# Design review: a nanobody against a HigB family toxin

The binder covers a surface where the toxin's N-terminal strand and helix lie alongside strands, a helix and a tail from its C-terminal end. The strands offer hydrophobic side chains and backbone hydrogen-bonding groups, with charged residues among and around them. The target is a HigB family toxin from an alphaproteobacterial type II toxin-antitoxin system, and the binder is a 122-residue nanobody.

Target sequence: MRIIARNTITDFAANHPETRAPLEHWFRITKAAEWNTPQEVLASFSKSKVLNAERVRFEIGGGDYRLIAAFDFRRKIVFIKFIGTHAEYDRIDALTVSKH

Starting nanobody: EVQLVESGGGVVQPGGSLRLSCAASGFTVSDYDMYWYRQAAGIERELIAIIDSDGDTYYADSVKGRFTISRDNSENTMYLQMNSLRAEDTGLYYCVKILIEPTWGYIFRLVWGQGTLVTVSS

This is the structural model for those sequences.
Amino acid sequence: MRIIARNTITDFAANHPETRAPLEHWFRITKAAEWNTPQEVLASFSKSKVLNAERVRFEIGGGDYRLIAAFDFRRKIVFIKFIGTHAEYDRIDALTVSKH
Amino acid sequence: EVQLVESGGGVVQPGGSLRLSCAASGFTVSDYDMYWYRQAAGIERELIAIIDSDGDTYYADSVKGRFTISRDNSENTMYLQMNSLRAEDTGLYYCVKILIEPTWGYIFRLVWGQGTLVTVSS
Repeated sequence: MRIIARNTITDFAANHPETRAPLEHWFRITKAAEWNTPQEVLASFSKSKVLNAERVRFEIGGGDYRLIAAFDFRRKIVFIKFIGTHAEYDRIDALTVSKH
Repeated sequence: EVQLVESGGGVVQPGGSLRLSCAASGFTVSDYDMYWYRQAAGIERELIAIIDSDGDTYYADSVKGRFTISRDNSENTMYLQMNSLRAEDTGLYYCVKILIEPTWGYIFRLVWGQGTLVTVSS
């Protein structure tokens, strides 16, 4: 999958150094994948949660952090919509955050 | 402040060429993923090209082999070279960047230029 935008991962990890390795792992797996459905995402990230037809929430760093991505499965593109702590995630609307 | 200014649009015959420019300010183009979108009348915006910070490129199938995205770091400018233009390429062309809003976590918004009009007609 092509990931938009990957520099968001490096910017977040600069302020949260403990997230660098798990975010790099998420990025590597996702970049190499050619998923067609949200169910295929769950096979690679079993702790993730499908939020709707395009959005999946991921656990990062043993569950201390959340990442939301929106998938365009036809074009093989993944849009990062949110990265934050578990507490920050609880304060946003996962279905609408960074909706464009 | 982040600004994106497109230029280079115009009227061109089918089979012709145009080069679009996106002058960026408030950030370094080579440090970020940059995007071209287009919009024809009555249609949703279409992502047509990406250049990432490593210089890797993506093209939508509708433009692949005809369009080339590039950048000039000395001018802090992104380009879209459009060759073999067709009537269906007519539309408003936007350059785009993601802006991070670090409030409760990292929330992302798109920054759009004003657009530059491309018309392909006889």

All structures and binding outcomes here are computed, not measured. Numbering is sequential along each chain and follows no antibody scheme. Each trial is compared with the template, meaning the best design so far.

## CDR1 and CDR2 at the N-terminal strand

Trial 1 is Y35F, which raises predicted affinity relative to the starting design. In CDR1, both the tyrosine and the phenylalanine rest against the target's Ile4, so removing the hydroxyl may simply suit a hydrophobic neighbour. Elsewhere, binder Phe108 gains a backbone hydrogen bond with target Lys81, while binder Asp33 loses its packing against target Ala5. The swap joins the template.

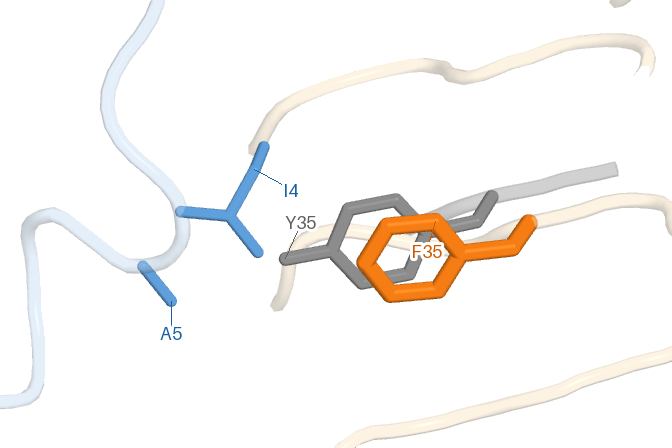
Y35F beside target Ile4 and Ala5, with the old side chain in gray, the new one in orange and target residues in blue. Only one of the repeated predictions is pictured each time, with dashes for its possible hydrogen bonds; the text follows the consensus of the predictions, so the two can differ.

With D56E in place in trial 2, the binder is expected to bind about as well as the template. The CDR2 aspartate only grazes target Arg2, and the longer glutamate finds no lasting contact. Binder Asp52 also loses its salt bridge to that arginine, at no evident cost. The template keeps Asp56.

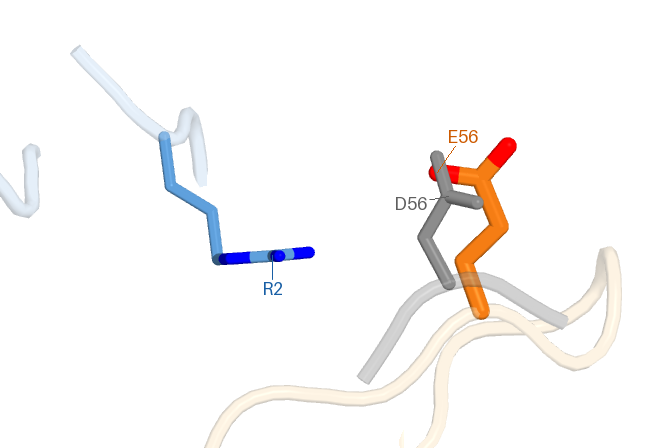
D56E near target Arg2.

In trial 3, D33F is predicted to leave complex formation unaffected. The CDR1 aspartate brushes target Ile3, Ile4 and Ala5, whereas the phenylalanine settles against the latter two. Binder Tyr106 and Phe108 also gain packing, against target Ile83 and Ala5 respectively. The added contacts bring no clear benefit, and the swap is set aside.

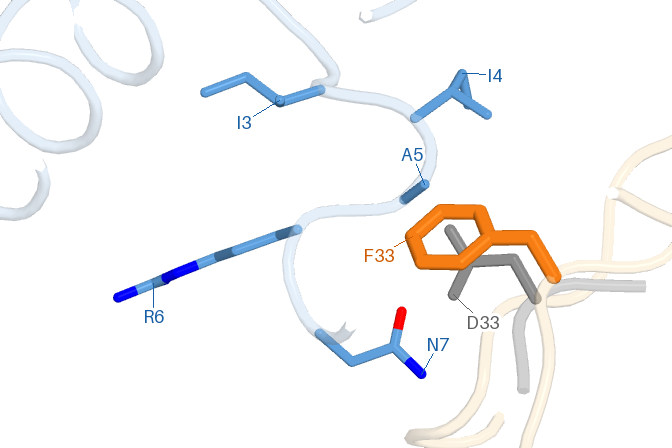
D33F beside the target segment from Ile3 to Asn7.

## CDR3 near the C-terminal helix

In the presence of G105I, trial 4, modelled binding appears greatly diminished. The template's Gly105 hydrogen-bonds through its backbone to target Glu88. The variant cannot be placed reliably on the target, so its contacts are unknown. A branched side chain may crowd this spot or distort the loop, and glycine stays.

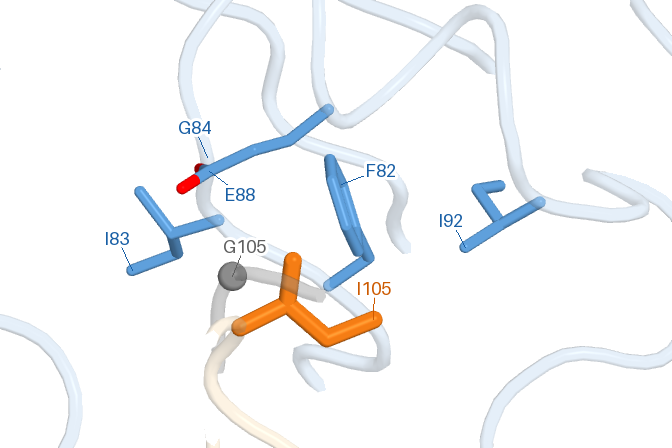
G105I with target Phe82, Ile83, Gly84, Glu88 and Ile92.

Trial 5 tries G105K, and predicted affinity falls far below the template's. Lysine could in principle pair with target Glu88, glycine's hydrogen-bond partner, but again no dependable arrangement emerges. Since two very different side chains fare alike, the position probably needs glycine's small size or backbone freedom. The template is unchanged.

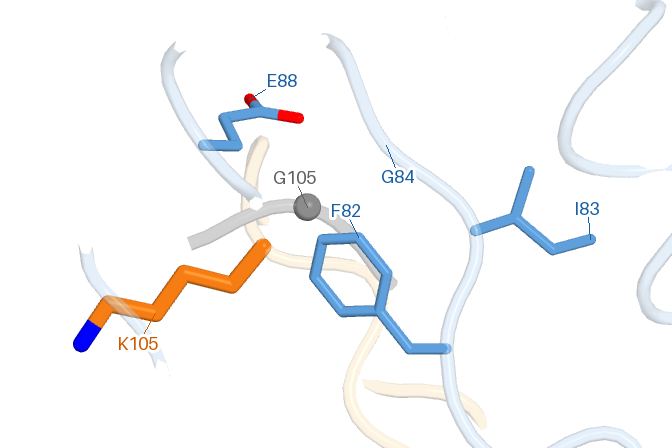
G105K with target Phe82, Ile83, Gly84 and Glu88.

## The strand face and its rim

With D33E in trial 6, the binder is expected to hold the target much as before. Glutamate reaches far enough to lie against target Ile4 and Ala5, which aspartate only skims. As with phenylalanine, closer contact here brings no advantage, and the template retains Asp33.

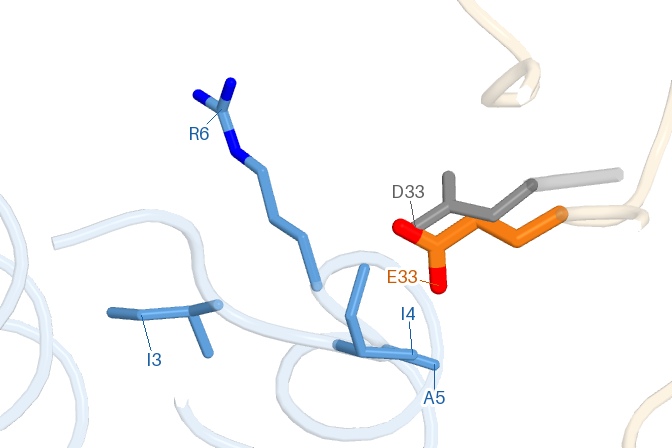
D33E beside target Ile3, Ile4, Ala5 and Arg6.

In trial 7, T57I+L110F is predicted to favor complex formation. In CDR2, Thr57's backbone hydrogen bond to target Arg2 gives way to a glancing contact from isoleucine. In CDR3, Leu110 hardly reaches target His100, while phenylalanine lies against both that residue and target Phe79.

Binder Ser53 gains a hydrogen bond to target Asn7, and binder Tyr106 and Phe108 gain packing with target Ile83 and Ala5. Binder Asp52 loses its salt bridge to target Arg2, and Tyr106 its packing against target Asp11. A larger ring between two aromatic neighbours is a plausible explanation, but neither swap is tested alone. Both are carried forward.

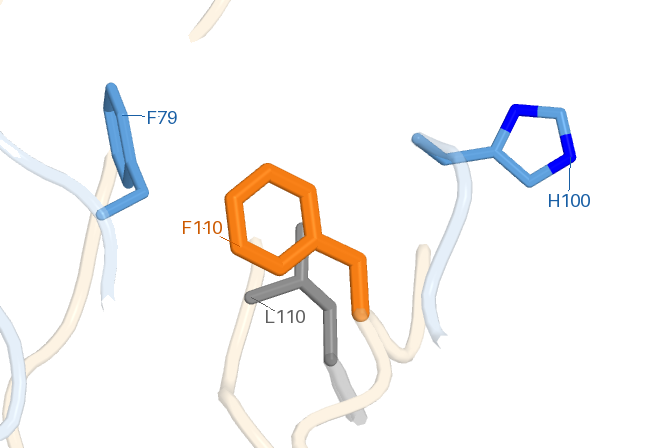
L110F with target Phe79 and His100.

In the presence of W104L, trial 8, computed binding appears enhanced. The CDR3 tryptophan leans on target Arg91 and Ile92, at the end of the C-terminal helix. Leucine keeps both contacts and adds target Glu88, suggesting that a compact aliphatic group fits this surface better than a broad indole. The template takes Leu104.

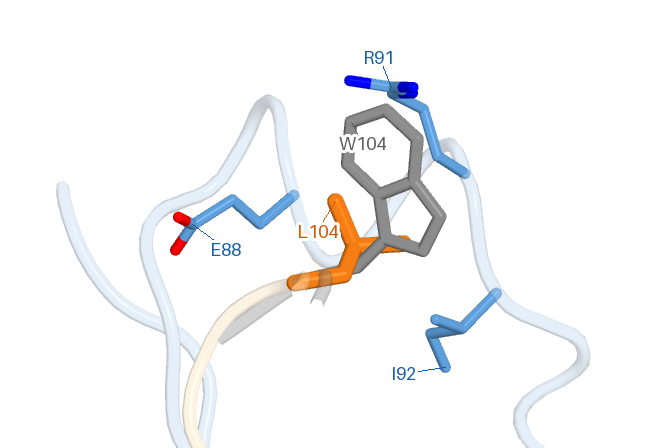
W104L with target Glu88, Arg91 and Ile92.

Trial 9 is I57V, which neither raises nor lowers predicted affinity. In the current template, Ile57 makes the backbone hydrogen bond to target Arg2 seen earlier with threonine, and valine makes it too. A main-chain contact is presumably indifferent to one side-chain carbon. Isoleucine remains.

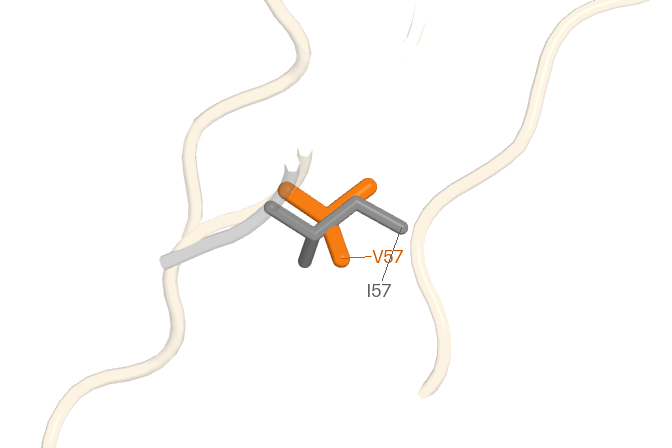
I57V, with no target residue close enough to be drawn.

With I107R in trial 10, the binder is expected to bind about equally well. Arginine lies against target Phe82 and Val97 as the CDR3 isoleucine does, probably using its aliphatic stem. Binder Phe108 trades packing on target Ala5 for Ser98, binder Tyr106 loses packing with target Ile83, and binder Asp33 loses a hydrogen bond to the backbone of target Ala5. The swap is not kept.

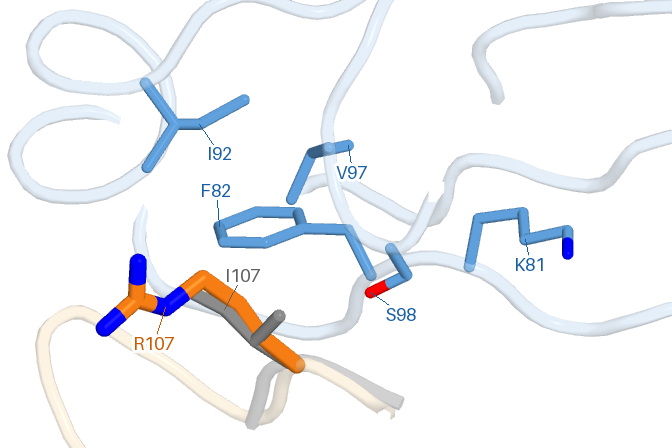
I107R among target Lys81, Phe82, Ile92, Val97 and Ser98.

In trial 11, I50S is predicted to disfavor complex formation. The CDR2 isoleucine sits against target Ile4, whereas serine hydrogen-bonds to target Arg2. Binder Asp54 gains a salt bridge with target Arg6, and binder Asp33 moves its hydrogen bond to that residue's backbone while packing against target Ala5. Binder Tyr58 loses both its packing and its hydrogen bond with target Arg75. The new, mostly polar contacts apparently do not repay these losses, so Ile50 stays.

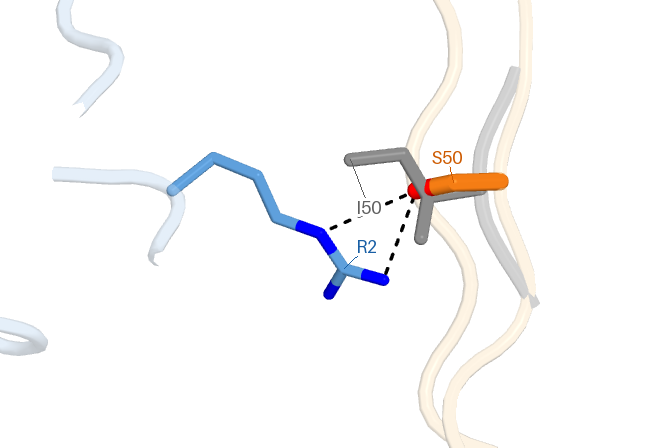
I50S near target Arg2, with the old binder laid onto the new pose.

In the presence of D33L, trial 12, modelled binding appears diminished. Leucine touches target Ile4 but cannot supply aspartate's hydrogen bond to the backbone of target Ala5. Binder Asp31 also loses its backbone hydrogen bond to target Asn7, and binder Ile50 its contact with Ile4.

Phenylalanine and glutamate are tolerated here in an earlier template that lacks the Ala5 bond, so the cost may reflect the changed setting or leucine's effect on its neighbours. The template keeps Asp33.

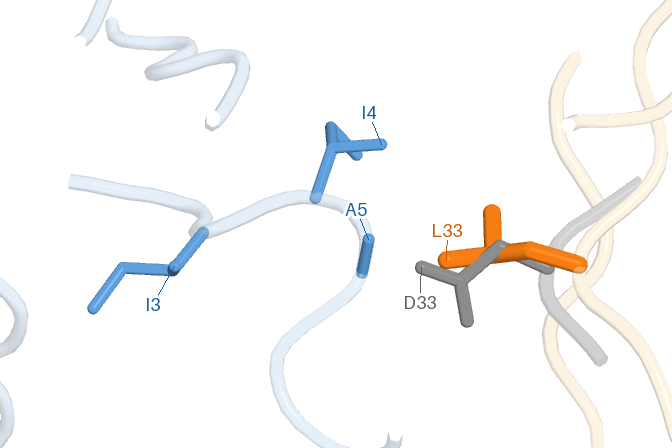
D33L beside target Ile3, Ile4 and Ala5.

Trial 13 is F35I, and predicted affinity stays level with the template's. Isoleucine gives up the ring's contact with target Ile4 and only brushes target Phe79. Other residues may compensate, since binder Ile98 now meets target Ile4 and Ala5, and binder Leu47 meets target Ile77. Binder Tyr58 loses its hydrogen bond to target Arg75. Phe35 is retained.

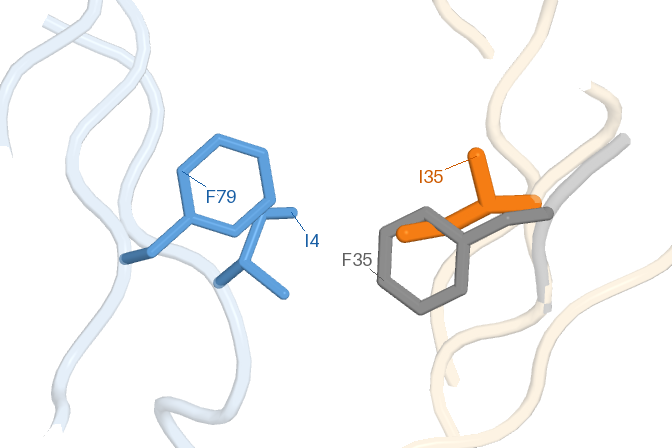
F35I with target Ile4 and Phe79.

## CDR3 from the N-terminal helix to the tail

With P102K in trial 14, the binder is expected to bind better. Proline makes no sustained contact, while lysine forms a salt bridge with Asp11 on the target's N-terminal helix. Binder Tyr58 loses its hydrogen bond to target Arg75, and binder Tyr106 its packing with target Ile83. The gain could come from the charge pairing, from releasing proline's constraint on the loop, or from both. Lys102 enters the template.

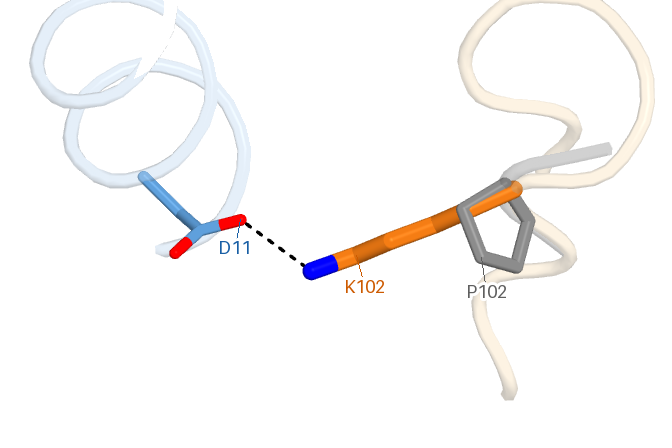
P102K near target Asp11.

In trial 15, I98A is predicted to favor complex formation. At the base of CDR3, isoleucine only skims target Ile4 and Ala5, and alanine has no regular contact at all. However, binder Phe108 now rests on target Ile4 and Phe79, and binder Ile107 reaches target Ser98. The smaller residue may give the loop room to settle onto the strands.

The gain comes even though binder Lys102 loses its salt bridge, and binder Tyr106 loses packing with target Thr8 and a hydrogen bond to target Asp11. Ala98 is carried forward.

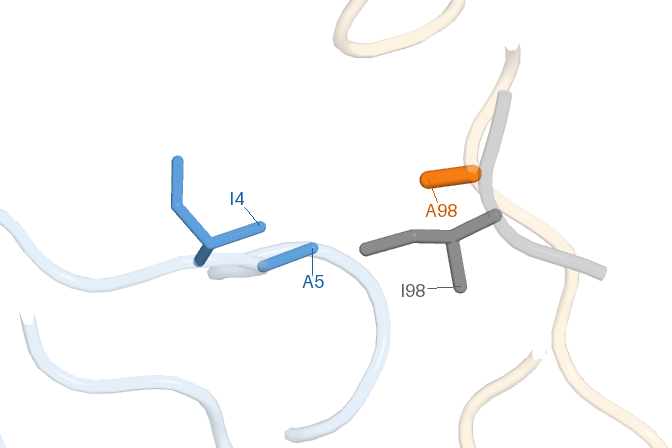
I98A near target Ile4 and Ala5.

In the presence of F108S, trial 16, computed binding appears diminished. Serine preserves the backbone hydrogen bonds to target Lys81 and Ser98 and still touches Lys81, but the ring's contacts with target Ile4 and Phe79 disappear. This suggests that hydrophobic coverage adds something the backbone bonds cannot supply. The template keeps Phe108.

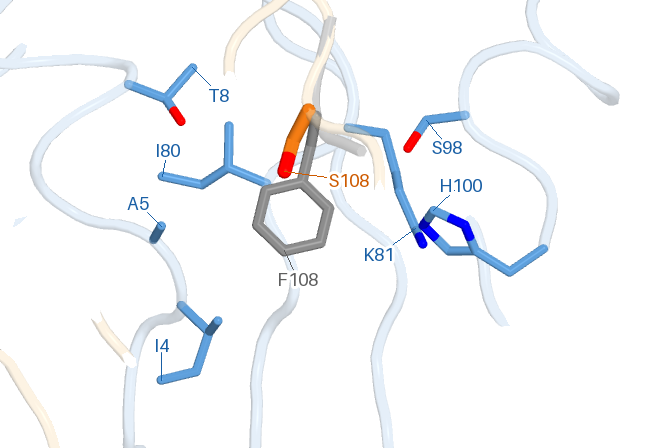
F108S among target Ile4, Ala5, Thr8, Ile80, Lys81, Ser98 and His100.

Trial 17 combines R109G+F110A, and predicted affinity drops sharply. Binder Arg109 only grazes target Ser98 and Lys99, and glycine keeps a faint contact with Ser98. Alanine loses Phe110's packing against target His100, while binder Phe108 comes away from target Phe79. Lost aromatic contact and a more flexible backbone could both contribute, and this trial cannot separate them. Neither swap is kept.

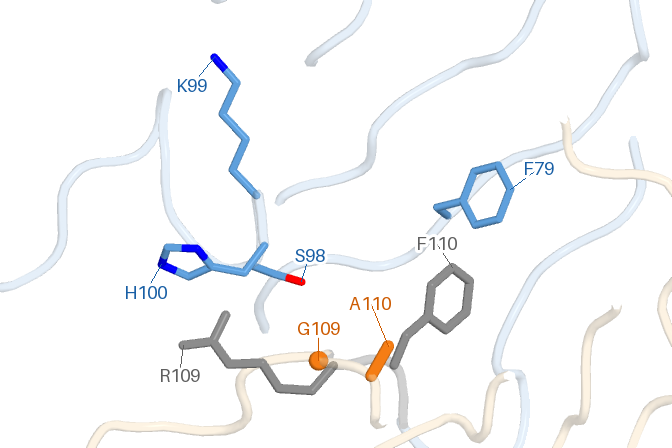
R109G+F110A with target Phe79, Ser98, Lys99 and His100.

## CDR2 beside the target's Arg2

With Y58S in trial 18, the binder is expected to bind far worse. The tyrosine spans target Arg2, Arg75 and Ile77, whereas serine scarcely reaches Arg2. Binder Ile50 gains contact with that arginine, but binder Ile57 loses its backbone hydrogen bond to it, and binder Phe108 loses target Phe79. A broad ring suits arginine and aliphatic surfaces alike, and may steady this side of the interface. Tyr58 stays.

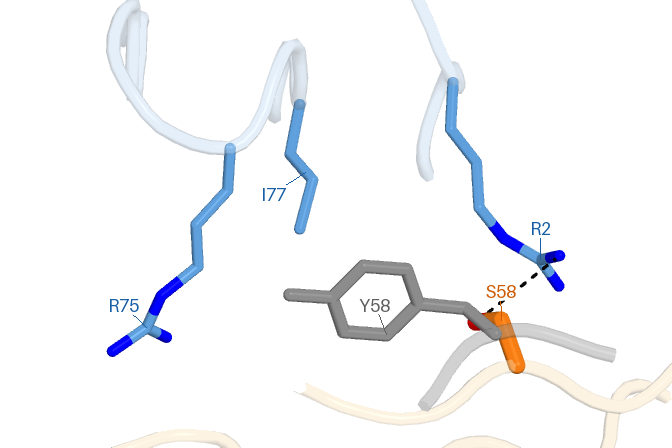
Y58S with target Arg2, Arg75 and Ile77.

In trial 19, I57V is tried on the updated template and is again predicted to leave complex formation unaffected. Both residues make the backbone hydrogen bond to target Arg2, as in trial 9, and the template keeps isoleucine.

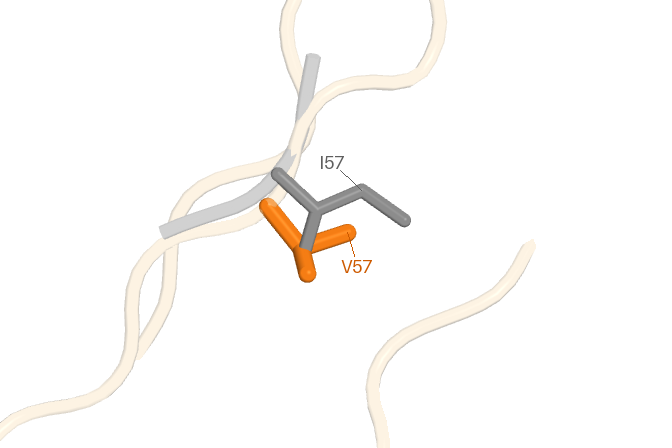
I57V, with no target residue near enough to appear.

## The whole interface

The best design overall carries Y35F+T57I+I98A+P102K+W104L+L110F. Its predicted binding ranks far above that of the start, and its interface is modelled with confidence.

Final nanobody: EVQLVESGGGVVQPGGSLRLSCAASGFTVSDYDMFWYRQAAGIERELIAIIDSDGDIYYADSVKGRFTISRDNSENTMYLQMNSLRAEDTGLYYCVKALIEKTLGYIFRFVWGQGTLVTVSS

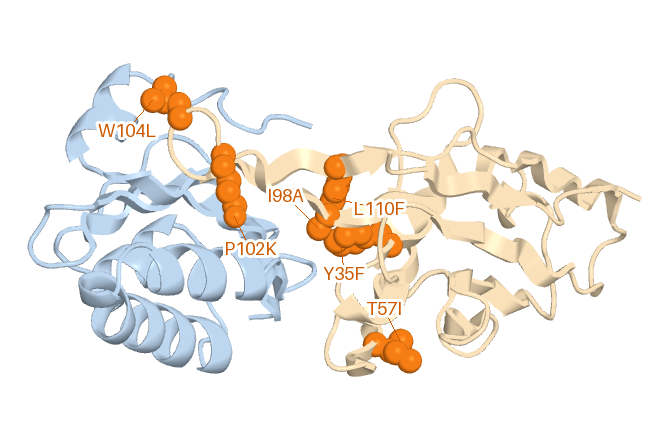
The final complex, with the target in pale blue, the binder in pale orange and side chains that differ from the start as orange spheres.

The predictions favor a binder that covers the target's hydrophobic strand residues Ile4, Ile77 and Phe79. Large side chains at binder positions 50, 58 and 108 appear to carry this contact: an aliphatic residue at 50 and aromatic rings at the other two. Serine is unfavorable at each, especially 58. At binder position 35, phenylalanine is preferred to tyrosine, and isoleucine is tolerated. Backbone hydrogen bonds accompany the packing, from binder Ile57 to target Arg2, binder Tyr106 to target Ile83, and binder Phe108 to target Lys81 and Ser98.

In CDR3, the predictions favor a small residue at 98, leucine over tryptophan at 104 and glycine at 105. Lysine is preferred to proline at 102, although its salt bridge does not persist. Binder Arg109 and Phe110 are worth keeping, with the caution that the evidence comes only from paired swaps. Binder positions 56, 57 and 107 tolerate the single swaps tried.

The changes to avoid are adding bulk at 105, stripping 109 and 110 together, placing leucine at 33, and trading hydrophobic coverage of the strands for small polar side chains.